# Edits to a minibinder against a GntR family regulator

The target is a GntR family transcriptional regulator from Micrococcaceae.

Target sequence: MVPPAITTVPSSMTAPPGWPVTRRPRLANGAPVSVDESWLPPHLLPDLLSSDLTGSLYRALGAAGHPVEQAEQTVEAAAASVETAALLGIAPGAPVLLFKRRSFTGTEEPGTPIEYAISTYRSDRYQVSMRLALG

Starting binder sequence: MLASIRYQAPPDPSDLDIAEEASIALLQELRRRLGSAPLPVSSRFSFSPDPDGPRRLRLYFEYRRPGRGVVRLRAELEIDRDGTVHIQVFEED

This is the structural model for those sequences.
């Protein structure tokens, strides 16, 4: 498979209109480390509501017959919005990493889209991850 | 092989959780080597379908380097039973 040739994301790396969104902070030891936003196609909601949603959204999608098999992502530096900063417990405008992702089921190109997601990470969470990787 | 990276995954991670953590780990390694993180980065993942084998992911990274054009990396990830993520990074031509 030939990887993408450019560093910019195609114009479709924006939230699809009309898709419902969930937004939640992710916590580690009671402290927020990221804010995750997930947009899902409306036709998948009935399948998800019939599955166990206490765990990972990815596992719920797979259990409902829509496994994530491919994804495209960009990572960029950004300044925290007032709302995001409040959820993360950081100053507005503080530096964050913005992960934008489109997830697909199927191995063909293009695959069938099943999620658009934005994850916003604190800069200090970014550093803590690297310490654990280095042992 | 361009780099080898190891880190401990959080408990019970999804494949997408691992892909995000691996992207962060790779960005930190690039920051060390290049002096700054080469943002923005475009990436793509594929996930291993083998339910009985070790979890494996493939992550492709692309970024632009001033004076060098587009750099393409391929990262092969394997997650051990103890939760250690092993990443082997290769530069693609």
């Amino acid at each position: 498979m030939v990887p993408p040739a450019i560093t910019t994301v195609p114009s479709s790396m924006t939230a699809p209109p009309g898709w419902p969104v969930t937004r939640r902070p992710r916590l580690a030891n009671g402290a927020p480390v990221s804010v995750d936003e997930s947009w899902l196609p409306p036709h998948l909601l009935p399948d998800l509501l019939s599955s166990d949603l206490t765990g990972s959204l990815y596992r719920a999608l797979g259990a409902a017959g829509h496994p994530v098999e491919q994804a495209e992502q960009t990572v960029e530096a950004a300044a925290a919005s007032v709302e995001t900063a409040a959820l993360l417990g950081i100053a507005p405008g503080a530096p964050v990493l913005l992960f934008k992702r489109r997830s697909f089921t199927g191995t063909e190109e293009p695959g069938t889209p099943i999620e658009y997601a934005i994850s916003t990470y604190r800069s200090d969470r970014y550093q803590v991850s690297m310490r654990l990787a280095l042992g | 092989m361009l780099a080898s990276i190891r880190y401990q995954a959080p408990p019970d991670p999804s494949d997408l959780d691992i892909a995000e953590e691996a992207s962060i780990a790779l960005l930190q390694e690039l920051r060390r080597r290049l002096g700054s993180a080469p943002l923005p980065v475009s990436s793509r993942f594929s996930f291993s379908p083998d339910p009985d084998g070790p979890r494996r992911l493939r992550l492709y990274f692309e970024y632009r380097r001033p004076g060098r054009g587009v750099v393409r990396l391929r990262a092969e990830l394997e997650i051990d039973r103890d939760g250690t993520v092993h990443i082997q990074v290769f530069e693609e031509d």

Every structure and every change in binding described here is a computed prediction rather than a measurement.

## 1. Positions 28 and 43

Changing Q to Y at position 28 and S to Y at position 43 is predicted to diminish binding greatly. In the parent sequence, Q28 lies against target Y126 and M130 and hydrogen-bonds to the Y126 backbone, while S43 pairs with target Q73. The mutant cannot be placed reliably on the target, perhaps because one or both rings lack room.

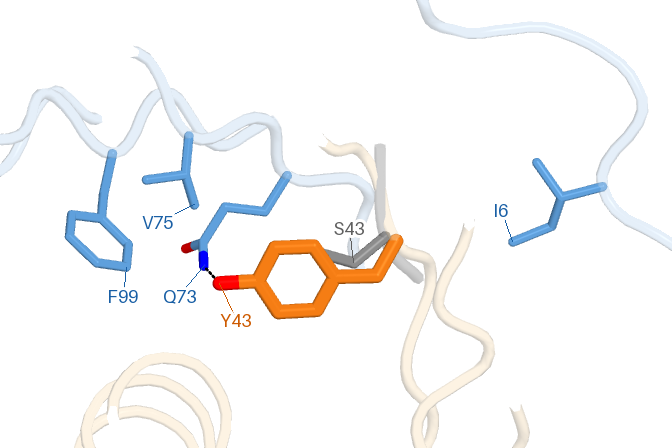
S to Y at position 43 near target Q73, V75 and F99, with the old side chain gray, the new one orange and target residues blue. Dashes in these pictures mark polar contacts in a single prediction; the text goes by what most predictions agree on, which may be fewer bonds.

## 2. Positions 3 and 23

The mutant with A to M at position 3 and S to T at position 23 is predicted to bind far better. On the first helix, S23 hydrogen-bonds to target Q73, whereas T23 rests against target F99, plausibly through its added methyl group. M3 makes no lasting contact, but nearby binder I5 reaches target L132. The contributions cannot be separated, and both edits enter the parent sequence.

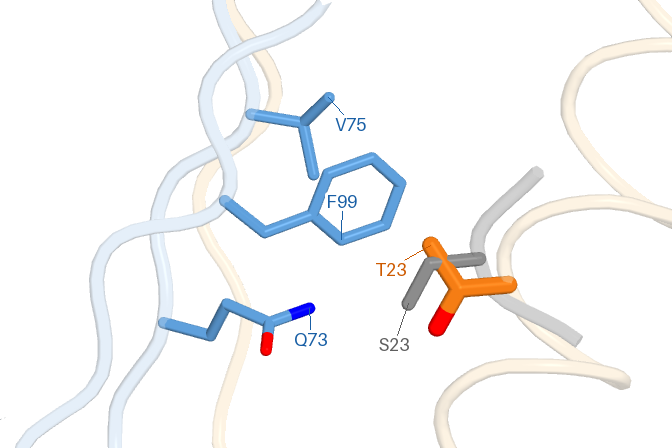
S to T at position 23, with target Q73, V75 and F99.

## 3. Positions 41 and 47

Together, V to S at position 41 and F to H at position 47 underperform in silico. Both sit on the binder's second strand and keep their backbone hydrogen bonds, to target V75 and E69 respectively. H47, however, lacks the contact of F47 with target V68, suggesting that the strand needs nonpolar side chains as well as backbone pairing.

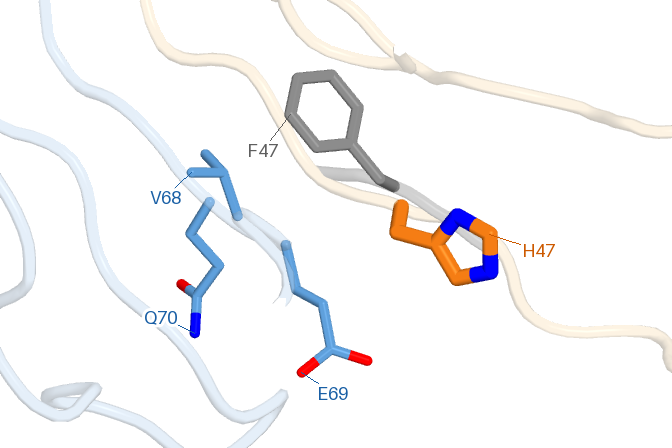
F to H at position 47, with target V68, E69 and Q70.

## 4. Positions 12 and 20

Replacing D with Y at position 12 and E with L at position 20 is predicted to impair binding severely. Binder D12, in a loop, forms a salt bridge with target R59; helical E20 forms one with target R101 and hydrogen-bonds to target Q73. Neither replacement can balance an arginine's charge, which may be why no dependable complex emerges.

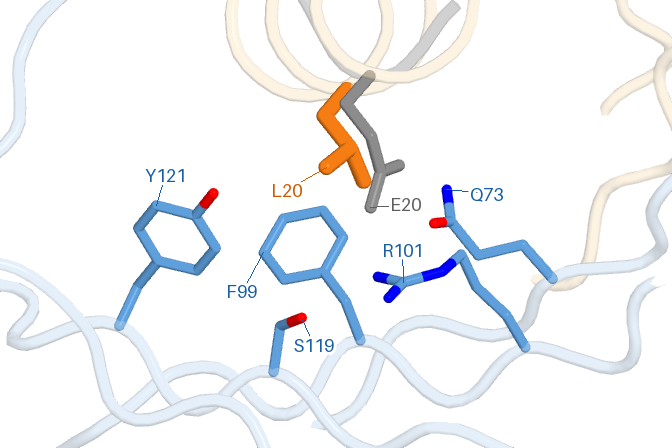
E to L at position 20, with target Q73, F99, R101, S119 and Y121.

## 5. Positions 29 and 39

E to Q at position 29 with L to M at position 39 makes a much poorer predicted binder. Residue 29 only grazes the target in either form. In the loop before the second strand, L39 covers target V75 and A77, while M39 trades A77 for E76 and L97. The binder's I5 and E20 lose their contacts with target L132 and F99, though the size of the drop is hard to explain.

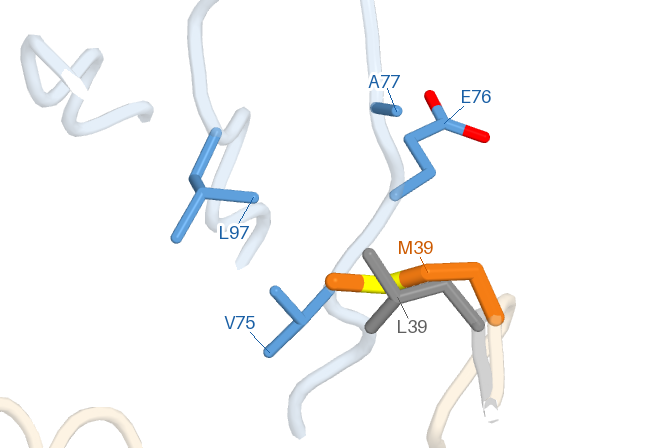
L to M at position 39, with target V75, E76, A77 and L97.

## 6. Positions 21 and 29

E to F at position 21 and E to I at position 29 leave predicted binding about the same. Neither helix glutamate engages the target firmly, whereas F21 meets target V128 and I29 meets target M130 and L132. Possibly offsetting this, binder I5 leaves L132 and binder R6 approaches the like-charged target R131. The parent sequence stays.

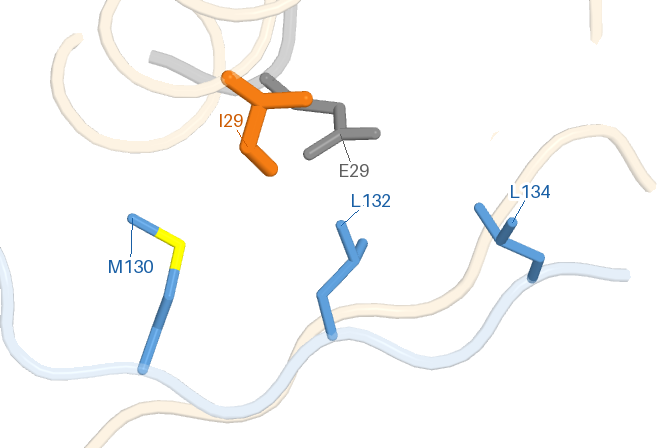
E to I at position 29, with target M130, L132 and L134.

## 7. Positions 12 and 41

With D to E at position 12 and V to T at position 41, the mutant is predicted to bind worse. E12 keeps the negative charge but loses the salt bridge to target R59, so side-chain length appears to matter. T41 preserves backbone pairing with target V75, although swapping a methyl for a hydroxyl may carry its own cost.

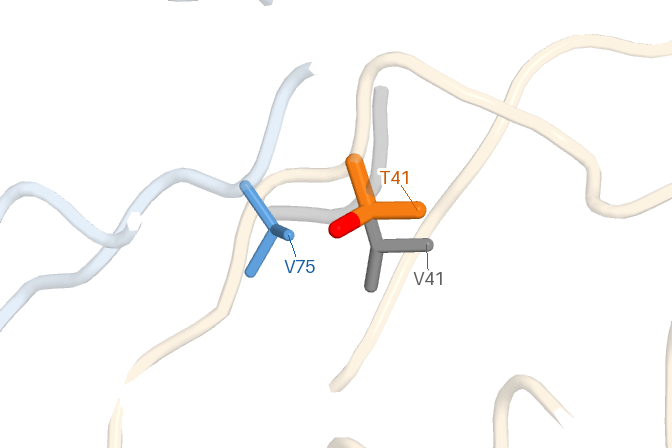
V to T at position 41, with target V75.

## 8. Positions 39 and 47

The pairing of L to F at position 39 and F to L at position 47 is a poorer predicted binder. F39 retains target V75 and A77 and adds E76 and L97, and L47 touches target V68 and E69 just as F47 does. Binder E20 exchanges its hydrogen bond to target Q73 for bonds to S119 and Y121. These contacts offer no clear reason for the decline.

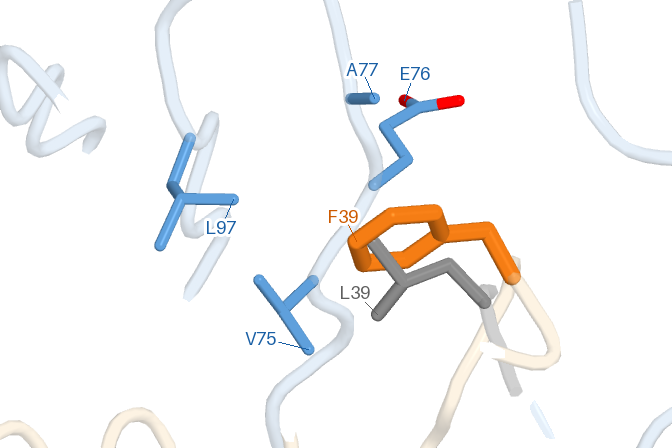
L to F at position 39, with target V75, E76, A77 and L97.

## 9. Positions 20 and 41

Introducing E to R at position 20 and V to L at position 41 is predicted to diminish binding sharply. Where E20 pairs with target R101, R20 puts positive charge beside both R101 and target R26. A new salt bridge to target D36 apparently fails to compensate. L41 still pairs with target V75, but farther along the strand binder F47 loses its backbone bond to target E69.

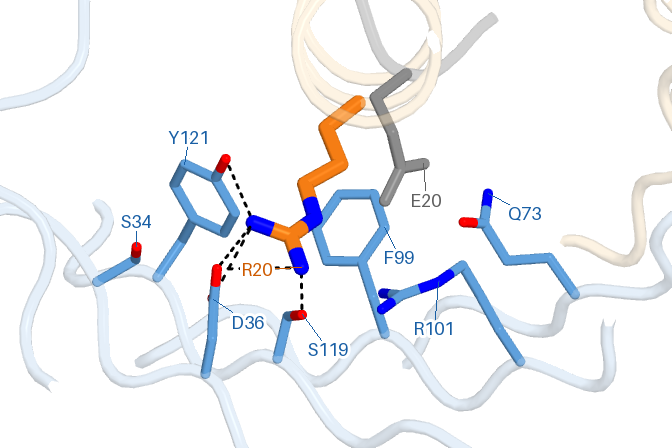
E to R at position 20, with target D36, F99, R101, S119 and Y121.

## 10. Positions 13 and 40

A mutant carrying P to S at position 13 and P to A at position 40 underperforms badly in silico. Old and new residues alike only brush the target, at R59 for position 13 and at V75 and E76 for position 40. Yet binder D12 loses its salt bridge to R59, and binder L39 slips off V75. Proline restricts the backbone, so these loop residues probably hold their neighbors in place.

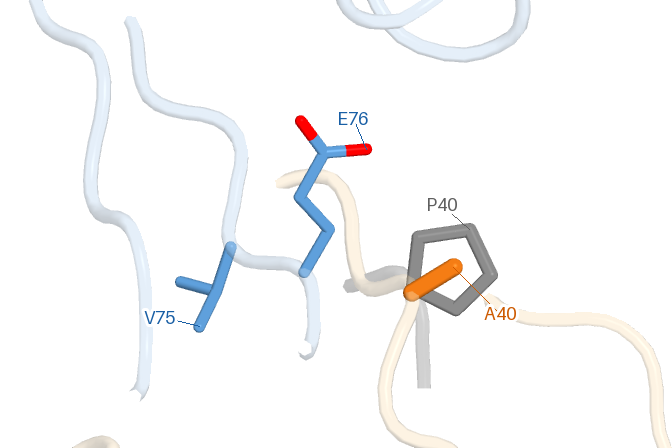
P to A at position 40, with target V75 and E76.

## 11. Positions 24 and 29

I to H at position 24, combined with E to A at position 29, is predicted to boost binding. I24 contacts target F99, Y126 and V128; H24 sits among F99, Y121 and Y126, an aromatic cluster that plausibly suits a flat ring. The small A29 settles against target L132, which E29 hardly reaches. At the start of the chain, binder L2 gains backbone pairing with target G135, and binder M3 meets target L132 and L134. Either edit may be responsible, and both join the parent sequence.

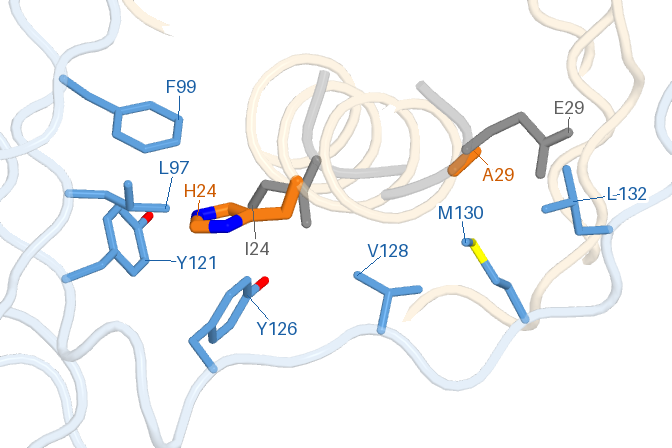
I to H at position 24 and E to A at position 29, with target F99, Y121, Y126, V128, M130 and L132.

## 12. Positions 4 and 46

Predicted binding is essentially unchanged by S to V at position 4 and S to R at position 46. V4 makes the same backbone bond to target A133 as S4, an interaction that needs no particular side chain. R46 leans on target Q70, where S46 merely skims target E69, to no evident benefit. Neither edit is kept.

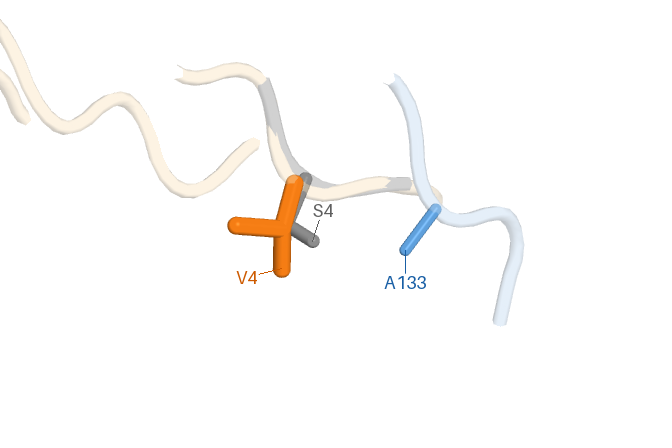
S to V at position 4, with target A133.

## 13. Positions 17 and 39

The mutant with D to V at position 17 and L to A at position 39 is predicted to bind far worse. Its position on the target becomes uncertain. D17 lies loosely near target R26, S56 and Y58, where its charge may help, and alanine is probably too short to cover target V75 and A77 as L39 does.

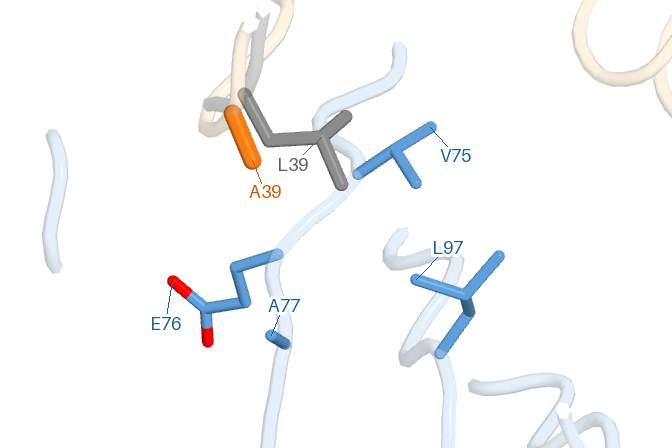
L to A at position 39, with target V75, E76, A77 and L97.

## 14. Positions 41 and 47

V to A at position 41 and F to Y at position 47 are predicted to impair binding heavily. A41 keeps the backbone bond to target V75 but loses valine's side-chain contact, and Y47 lets go of target V68 and E69. The binder shifts, and its L2 and M3 lose their hold on target G135, L132 and L134. Weakening one strand thus seems to unsettle another.

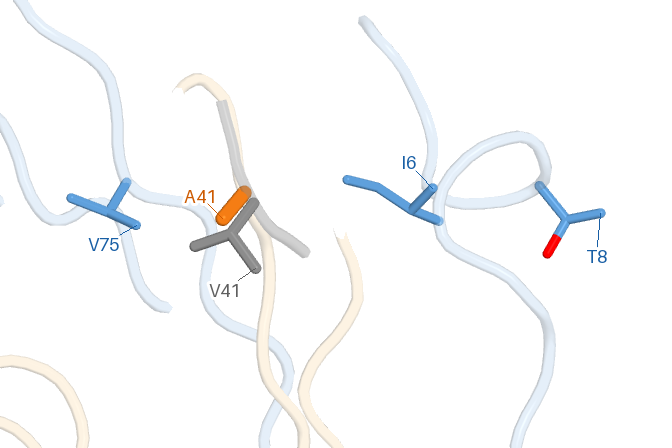
V to A at position 41, with target I6, T8 and V75.

## 15. Positions 17 and 27

Changing D to L at position 17 and L to M at position 27 gives a much poorer predicted binder. L17 presses against target R26 without offering an opposite charge, and M27 loses the faint contact of L27 with target V75. Binder E20 also leaves target F99. As in mutant 13, removing the aspartate may cost more than its light contacts suggest.

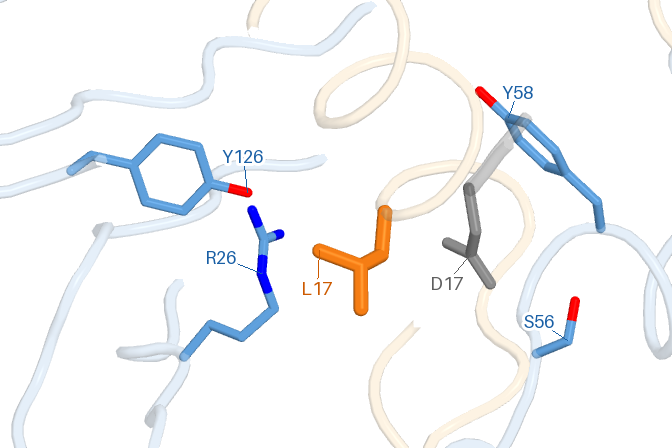
D to L at position 17, with target R26, S56, Y58 and Y126.

## 16. Positions 20 and 21

E to R at position 20 alongside E to D at position 21 underperforms by a wide margin in silico. Residue 21 stays at the fringe, near target Y126. R20 keeps the contacts of E20 with target F99 and Y121 and reaches target D36, but again faces target R26 and R101. The repeat of mutant 9, with a different companion edit, points to charge repulsion.

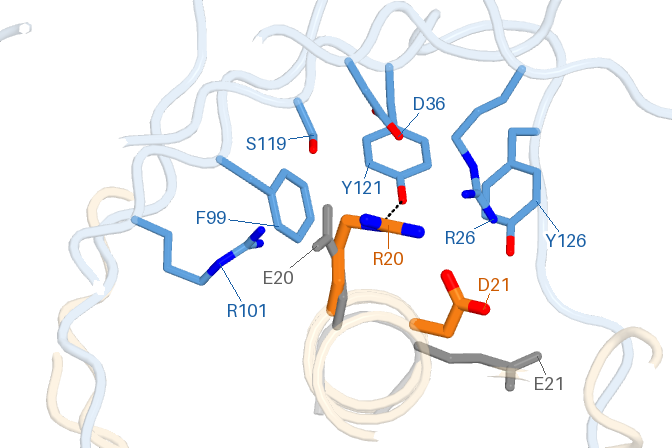
E to R at position 20 and E to D at position 21, with target R26, D36, F99, R101, Y121 and Y126.

## 17. Positions 1 and 21

With M to F at position 1 and E to F at position 21, the mutant is predicted to bind worse. F1 rests on target G135 and F21 on target Y126, firming up marginal contacts, so the interface does not explain the loss. F21 brings no overall gain in mutant 6 either.

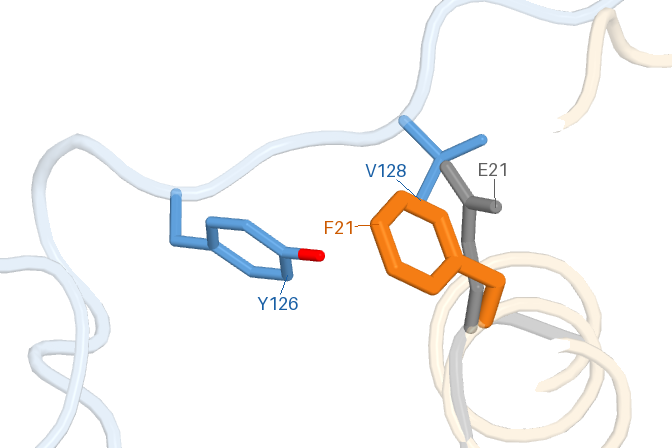
E to F at position 21, with target Y126 and V128.

## 18. Positions 7 and 47

Y to M at position 7 with F to Y at position 47 is predicted to diminish binding. On the first strand, Y7 covers target V128 and M130, whereas M7 finds no stable partner. Binder L2 and S4 lose their backbone bonds to target G135 and A133, suggesting that the ring anchors this strand. Y47 keeps target E69 but, as in mutant 14, loses V68.

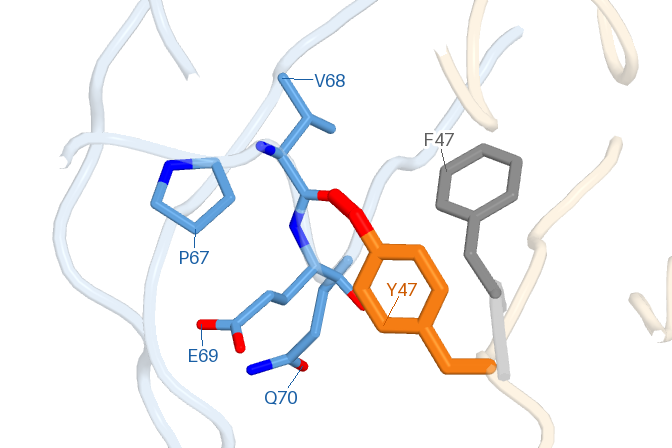
F to Y at position 47, with target P67, V68, E69 and Q70.

## What this target wants from a binder

The best design is mutant 11, which carries M3, T23, H24 and A29 and is predicted to bind far better than the starting binder.

Final binder sequence: MLMSIRYQAPPDPSDLDIAEEATHALLQALRRRLGSAPLPVSSRFSFSPDPDGPRRLRLYFEYRRPGRGVVRLRAELEIDRDGTVHIQVFEED

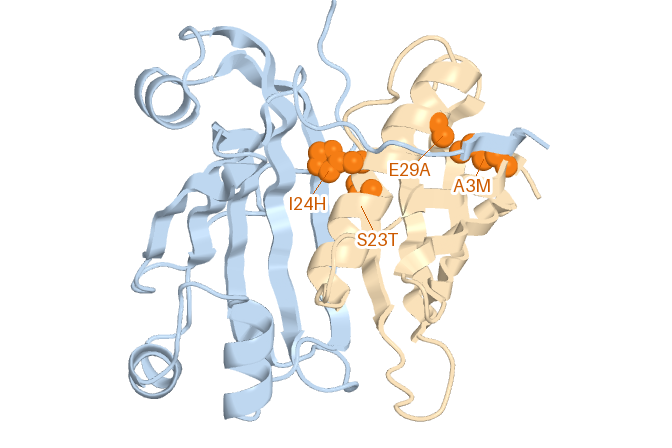
The whole final complex, with the target pale blue, the binder pale orange and side chains that differ from the start as orange spheres.

The predictions favor a binder that pairs a strand with each of two target segments and lays a helix between them. Because edits come in pairs, individual preferences remain inferences.

On the first strand, binder L2, S4 and R6 supply backbone bonds to target G135, A133 and R131, while M3, I5 and Y7 cover the nonpolar L134, L132, M130 and V128. On the second, binder V41, S43 and F45 pair with target V75, Q73 and A71. Valine at 41, phenylalanine at 47 and leucine in the loop at 39 fare better than every alternative tried.

Along the helix, the predictions favor T23 against target F99, a histidine ring at 24 in the aromatic cluster, and a small alanine at 29 against target L132. Acidic side chains belong near the target's arginines: binder D12 by R59, D17 by R26 and E20 by R101.

The changes to avoid are positive charge at binder position 20, loss of those acids, replacement of the loop prolines at 13 and 40, and tyrosines at 28 and 43 together. Extra hydrophobic contact at the rim does not by itself improve predicted binding.